# Fitting a Nanobody to a Helix-Turn-Helix Regulator

How do you grip a surface that is both charged and greasy? This site on an actinomycete helix-turn-helix transcriptional regulator mixes arginines and glutamates with aromatic rings, valines and prolines. A binder must cover the nonpolar parts without stranding the polar ones.

Target: MAPENACPIAPVVDIVFSRWTTPILWALNEYGRLRFVELERRIATITPKVLTQRLRALERDGLVVRSYYAEVPPRVEYEISDLGRSLAPLFAAISEWSVNLDKVEKARHDYDTKKRGRAPRA

Starting nanobody: QVQLQESGGGLVQPGGSLRLSCAASGSLADFDFVGWYRQPPGKQREWVATIFDDDSTEYADSVKGRFAISRDNAKNTVYLQMNDLKPEDTAVYYCNAYDGRRNSWGQGTQVTVSS

This is the structural model for those sequences.
């Protein structure tokens, strides 16, 4: 009998690994407090709907803090939390691994141009 | 875009009460917060009160203890109960709602407090 979720990092994967989590947290860590439109501008190709959904999820997970200011119109800003900032070593490790992207591209090219699974003939 | 409709304004004597309503075209659960603002004659619009999605509330100092913001999720409506009204409360009152990315405004409802 195996648990459905046997991988010990699976709960972390659910929090961290969406396409947009890393870019959002990186932008907030790098630039500090940002309004929605400022954050949207810094993340290429994100749509407003996706950004809204991700910001709410990150806030719910405690990785982003939303600040409200009673101005006219009301001002809303986002910033990375201390918990969100604690992910920095994980992102650094991912960045360090990215030096291998040229090897990935070569493997993809080799896969796409070769017949797979054939044993060499003598 | 959500639509907001204010109602409940009118003419009232000093010391009187009014209740304003802000009806939303969508579910209140879709808004991070809803607030009331007012524009007195010849002045800029100013913040009055805000209710957040966790039902917590904030008030401008000038209205604390006299005004109460509340909501009714079943009716998708936010209320502003205004008690002990003063001539200085005379203004057009506007509803504003934030849906996670942008603010939406209603058209306003006039409140006039005069003796």
């Amino acid at each position: 009998m195996a648990p459905e979720n046997a991988c010990p990092i699976a709960p972390v994967v659910d929090i961290v690994f969406s396409r947009w989590t890393t870019p959002i947290l990186w932008a907030l860590n790098e630039y500090g407090r940002l309004r929605f439109v400022e954050l949207e501008r810094r993340i290429a190709t994100i749509t407003p709907k996706v950004l809204t959904q991700r910001l709410r999820a990150l806030e719910r997970d405690g990785l982003v803090v939303r600040s409200y200011y009673a101005e006219v119109p009301p001002r809303v800003e986002y910033e990375i939390s201390d918990l969100g900032r604690s992910l920095a070593p994980l992102f650094a490790a991912i960045s360090e691994w990215s030096v291998n992207l040229d090897k990935v591209e070569k493997a993809r090219h080799d896969y796409d141009t070769k017949k797979r699974g054939r044993a060499p003939r003598a | 875009q959500v639509q907001l409709q204010e109602s409940g304004g009118g003419l009232v004597q000093p010391g009187g009460s009014l209740r304003l309503s802000c009806a939303a075209s969508g579910s209140l659960a879709d808004f991070d917060f809803v607030g009331w603002y007012r524009q007195p004659p010849g002045k800029q619009r100013e913040w009055v009160a805000t209710i957040f999605d966790d039902d917590s509330t904030e008030y401008a100092d000038s209205v604390k203890g006299r005004f109460a913001i509340s909501r009714d999720n079943a009716k998708n409506t936010v209320y502003l109960q205004m008690n002990d009204l003063k001539p200085e409360d005379t203004a057009v009152y506007y509803c504003n709602a934030y849906d996670g990315r942008r603010n939406s405004w209603g058209q306003g409802t006039q409140v006039t407090v005069s003796s």

Every structure and binding outcome here is a computational prediction, not a measurement. Each variant is compared with the template, the best design so far. Swaps are always in the binder, and numbering runs sequentially along each chain.

## 1. D99G

Is D99G positive, negative or null for affinity?

Prediction: Null, most likely, so the template stays. In CDR3, Asp99 makes a backbone hydrogen bond with target Arg56, which glycine loses. Binder Phe31 picks one up with the same arginine, perhaps compensating.

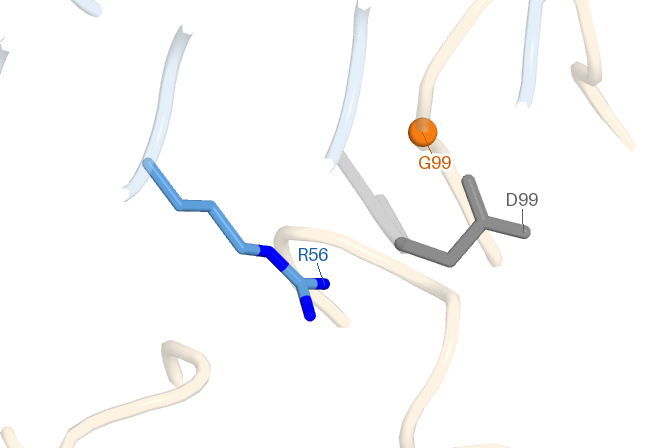
D99G near target Arg56, with the old side chain gray, the new one orange and the target blue. These views use one predicted model apiece and draw its polar contacts as dashes; the text goes by what most predictions agree on, which may be fewer bonds.

## 2. F33W, Y98H, N103D

Do these swaps make the binder less sticky?

Prediction: Yes, far less, and they are dropped. CDR1's Phe33 originally rests on target Tyr68, Pro74 and Val76. In CDR3, Tyr98 contacts target Val76 and Tyr78, and Asn103 contacts Pro73 and Pro74. The variant has no reliable docked structure, and no single swap can be blamed.

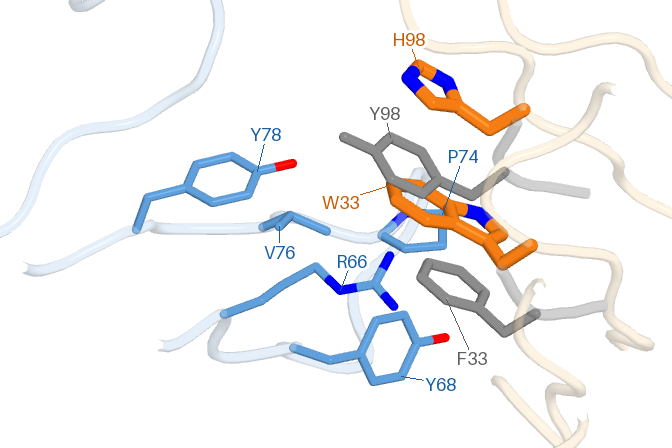
F33W and Y98H with target Arg66, Tyr68, Pro74, Val76 and Tyr78.

## 3. Y98G

True or false: Y98G impairs recognition?

Prediction: False; recognition holds steady and the template stays. Glycine gives up the packing on target Val76 and the hydrogen bond to Tyr78. New salt bridges, from binder Asp53 and Asp99 to target Arg66 and Arg56 respectively, may offset that.

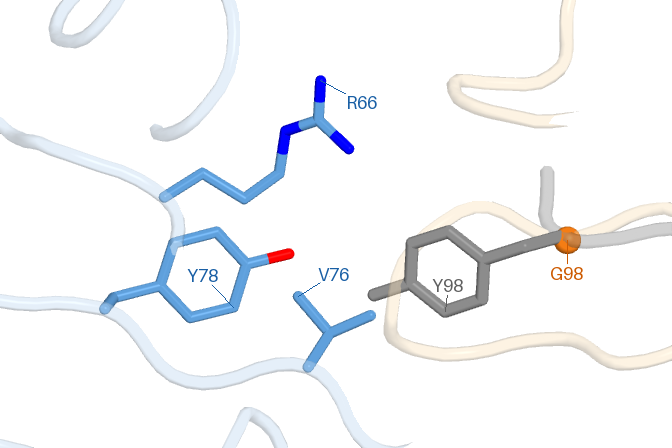
Y98G with target Arg66, Val76 and Tyr78.

## 4. D53Y, G100Y

Where does this pair stand against the template?

Prediction: Ahead, making it the new template. CDR2's Asp53 has no stable contact, whereas Tyr53 lies against target Arg56. CDR3's Gly100 only grazes the target, whereas Tyr100 packs on its Phe36 and Thr52 and hydrogen-bonds to Arg56. Tyrosine's ring and hydroxyl plausibly suit this mixed surface, though the swaps share the credit.

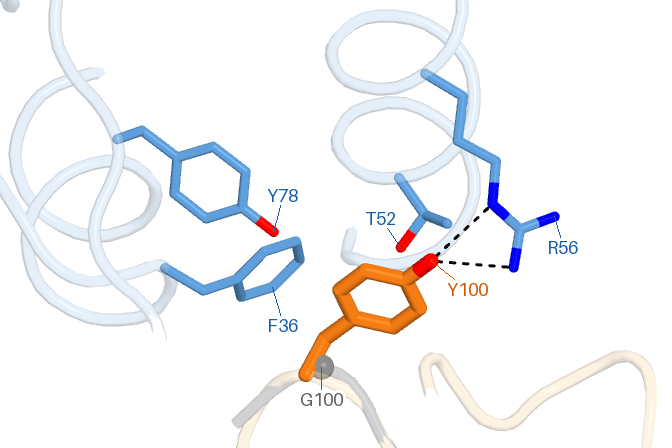
G100Y with target Phe36, Thr52, Arg56 and Tyr78, the old binder overlaid on the new pose.

## 5. D32T, Y98F

Would this pair disrupt binding?

Prediction: Yes, binding weakens, so both are discarded. CDR1's Asp32 forms a salt bridge with target Arg66, which threonine merely brushes. Phe98 loses the tyrosine's hold on target Val76, and binder Tyr100 loses its hydrogen bond to Arg56. Either swap could be responsible.

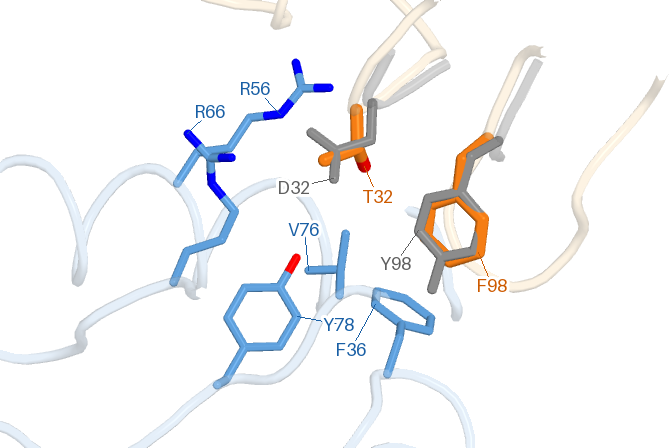
D32T and Y98F with target Phe36, Arg56, Arg66, Val76 and Tyr78.

## 6. T50I

Is the T50I variant the better binder?

Prediction: No, far worse, and it is dropped. CDR2's Thr50 both packs against and hydrogen-bonds to target Tyr68; isoleucine can only pack. Binder framework Tyr37 also loses target Glu71 and Pro74. A small, hydroxyl-bearing side chain seems to matter here.

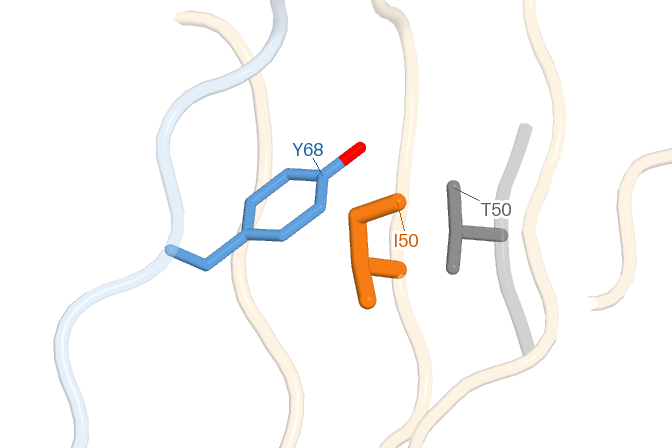
T50I beside target Tyr68.

## 7. T50R, Y98F

Is this combination positive, negative or null for affinity?

Prediction: Strongly negative, most likely, so the template stays. Arg50 only skims target Tyr68, losing threonine's hydrogen bond and packing. Phe98 keeps target Val76 and adds Pro74. The result fits a need for threonine at 50, without isolating it.

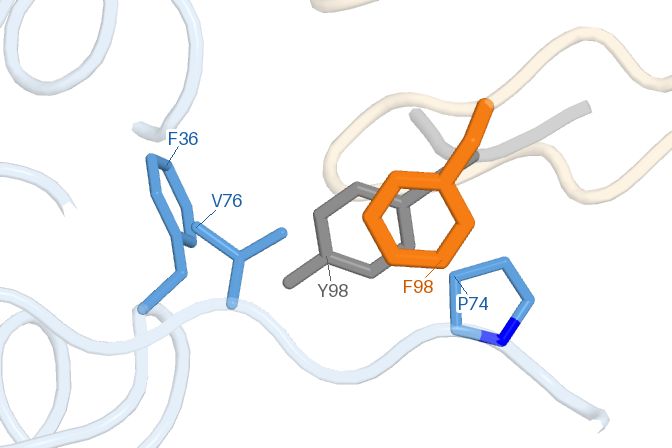
Y98F with target Phe36, Pro74 and Val76.

## 8. F33L, Y53I

Does the binder become less sticky with these swaps?

Prediction: Yes, much less, and neither is kept. Aliphatic side chains replace the rings that cover target Tyr68, Pro74 and Val76 (Phe33) and Arg56 (Tyr53). No convincing complex emerges, suggesting that greasiness alone cannot replace at least one of these rings.

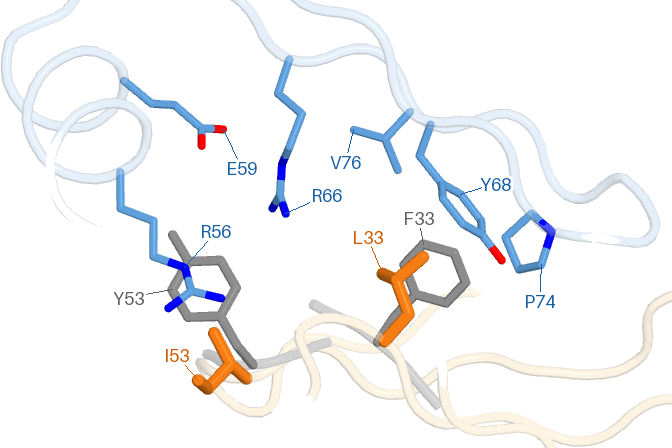
F33L and Y53I with target Arg56, Glu59, Arg66, Tyr68, Pro74 and Val76.

## 9. Y98V

True or false: Y98V impairs recognition?

Prediction: True, severely, so it is discarded. Valine loses target Val76 and hardly reaches Pro74, while binder Tyr100 loses target Thr52 and its Arg56 hydrogen bond. Glycine was tolerated on the earlier template, so lost bulk alone is a poor explanation. Branched valine may instead distort CDR3.

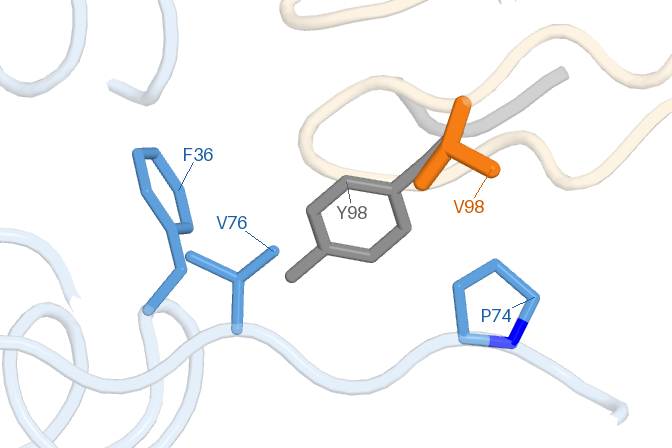
Y98V with target Phe36, Pro74 and Val76.

## 10. R101E

Where does R101E stand relative to the template?

Prediction: Level, and the template is retained. CDR3's Arg101 packs on target Val37 and pairs with Glu40. Glutamate keeps Val37, pairs with target Arg35 instead and hydrogen-bonds to the Phe36 backbone. Either charge apparently finds a partner.

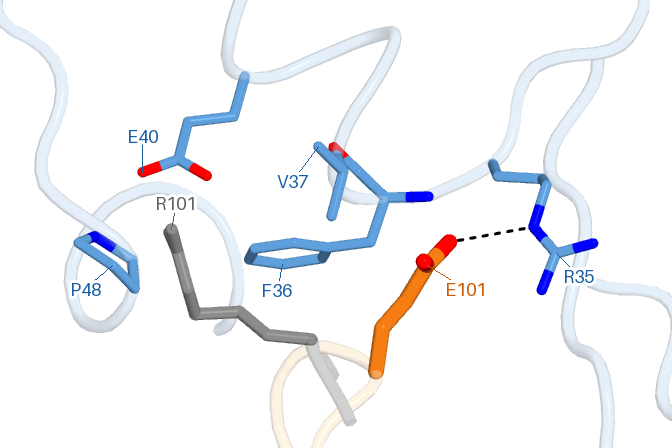
R101E with target Arg35, Phe36, Val37, Glu40 and Pro48.

## 11. A29S, D32M, F33M

Would these CDR1 swaps disrupt binding?

Prediction: Yes, badly, and the set is dropped. Ala29 barely reaches target Arg56, Asp32 pairs with Arg66, and Phe33 covers the patch around Tyr68. With all three changed, docking is too uncertain to read. Phe33 is a recurring suspect, but is not isolated here.

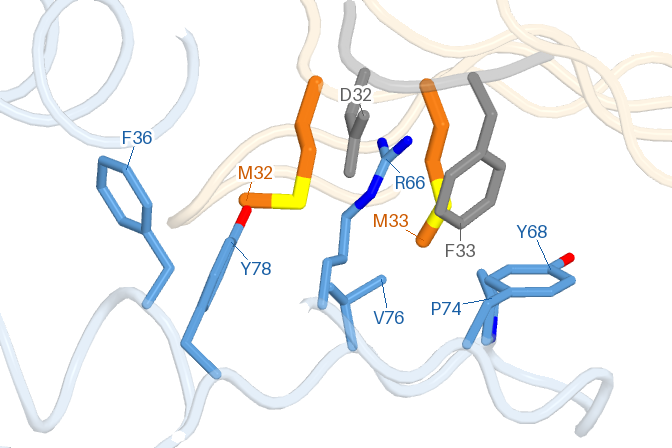
F33M and D32M with target Phe36, Arg66, Tyr68, Pro74, Val76 and Tyr78.

## 12. D32M, S56V, Y98D

Is this variant the better binder?

Prediction: Yes, and it becomes the template. Met32 trades the salt bridge with target Arg66 for packing on Val76, which Asp98 vacates. In CDR2, Ser56 has no stable contact and Val56 just grazes target Arg66. Binder Ala29 and Phe31 gain backbone hydrogen bonds with target Arg56. Methionine may take over tyrosine's nonpolar role, but no swap earns individual credit.

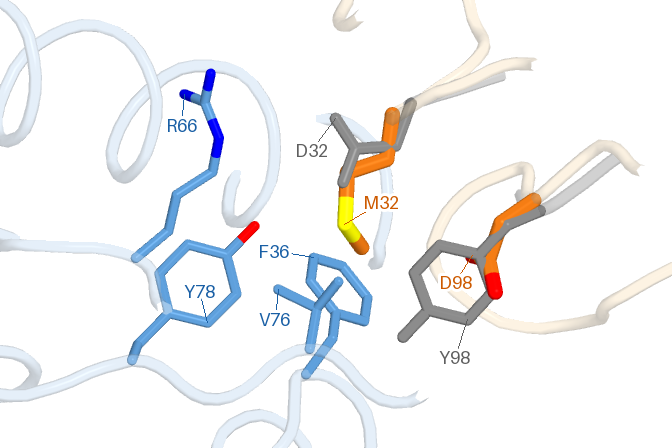
D32M and Y98D with target Phe36, Arg66, Val76 and Tyr78.

## 13. E58Y, Y100Q

Is this pair positive, negative or null for affinity?

Prediction: Negative, most likely, so the template stays. In CDR2, Tyr58 packs on target Tyr68, which Glu58 scarcely reaches. Gln100 keeps target Phe36 and hydrogen-bonds to Thr52 and Tyr78, but lets go of Arg56. Binder Ala29 and Phe31 lose that arginine too, which may outweigh the gains.

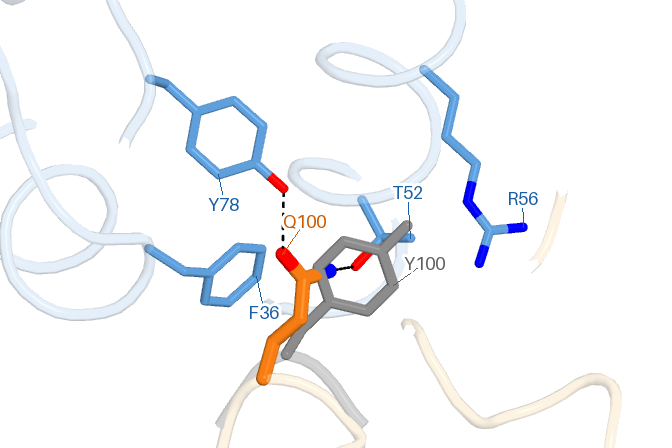
Y100Q with target Phe36, Thr52, Arg56 and Tyr78.

## 14. F33N

Does F33N make the binder less sticky?

Prediction: Yes, far less, and it is discarded. Small, polar asparagine only brushes target Tyr68 and Val76 and loses Pro74. Binder Tyr37 also loses hydrogen bonds to the target's loop backbone. This lone swap suggests that the patch needs phenylalanine's broad nonpolar face.

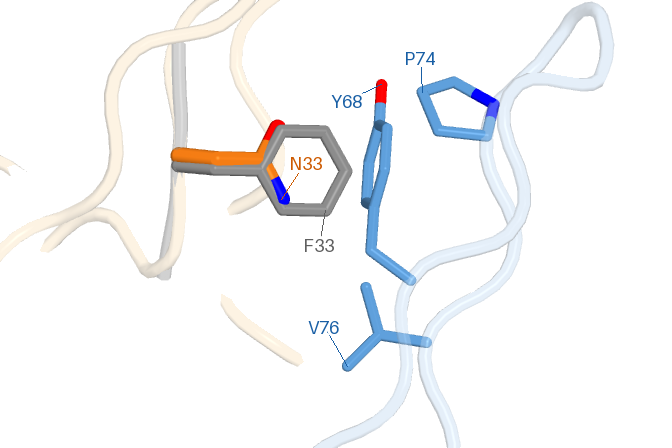
F33N with target Tyr68, Pro74 and Val76.

## 15. E58Y

True or false: E58Y alone impairs recognition?

Prediction: False; recognition improves, giving a new template. A glancing glutamate becomes a ring packed on target Tyr68, and binder Phe52 gains target Val76, although some framework contacts go. Aromatic packing probably explains the gain, which also points to Y100Q as the liability in variant 13.

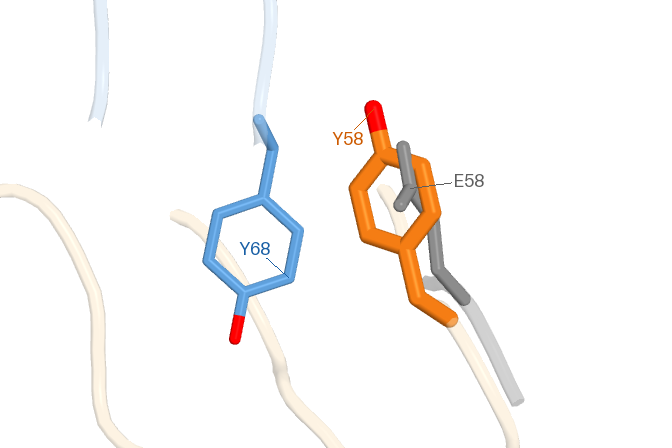
E58Y beside target Tyr68.

## 16. F33T, R101W

Where does this pair stand against the template?

Prediction: Far behind, and it is dropped. Threonine removes the ring covering target Tyr68, Pro74 and Val76. Tryptophan replaces an arginine that packs on target Phe36 and Pro48 and pairs with Glu40. No dependable pose results, so their separate effects are unknown.

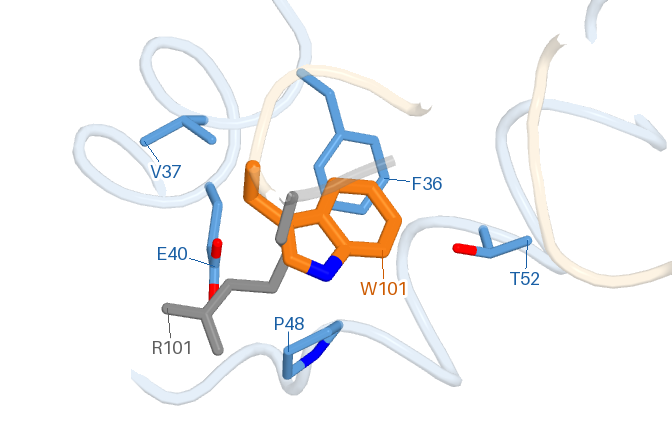
R101W with target Phe36, Val37, Glu40, Pro48 and Thr52, the variant overlaid on the earlier design's pose.

## What this target wants

The best design is variant 15, carrying D32M, D53Y, S56V, E58Y, Y98D and G100Y. It is predicted to bind far better than the starting nanobody, with a confidently modelled interface.

Final sequence: QVQLQESGGGLVQPGGSLRLSCAASGSLADFMFVGWYRQPPGKQREWVATIFYDDVTYYADSVKGRFAISRDNAKNTVYLQMNDLKPEDTAVYYCNADDYRRNSWGQGTQVTVSS

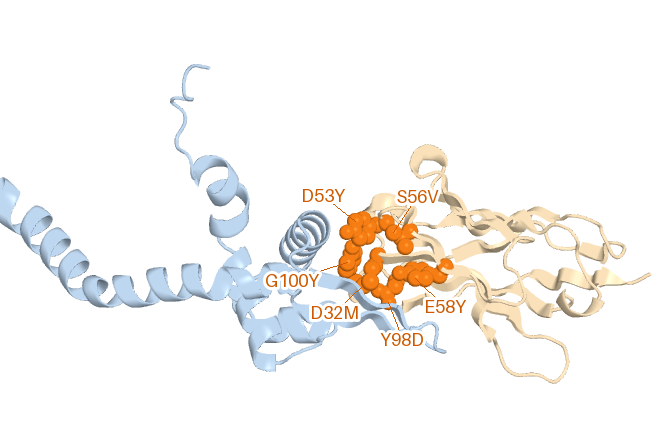
The final complex, with the target pale blue, the binder pale orange and changed side chains as orange spheres.

The predictions favor surrounding target Tyr68 with aromatic rings, from binder Phe33, Trp47, Phe52 and Tyr58, while Thr50 supplies a hydrogen bond. Phe33 also spans target Pro74 and Val76, with Met32 adding cover on the valine. Framework Tyr37 and Trp105 hold the target loop around Val72.

On the helical side, they favor tyrosines at binder positions 53 and 100, both against target Arg56, with CDR1 backbone hydrogen bonds in support. Salt bridges look more negotiable: position 101 accepts either charge, and Asp32 can go in the right combination.

Avoid replacing Phe33 or Thr50, since every variant that does so is predicted to be far worse. Glutamine at 100 and valine at 98 also look costly, although 98 can manage without a ring.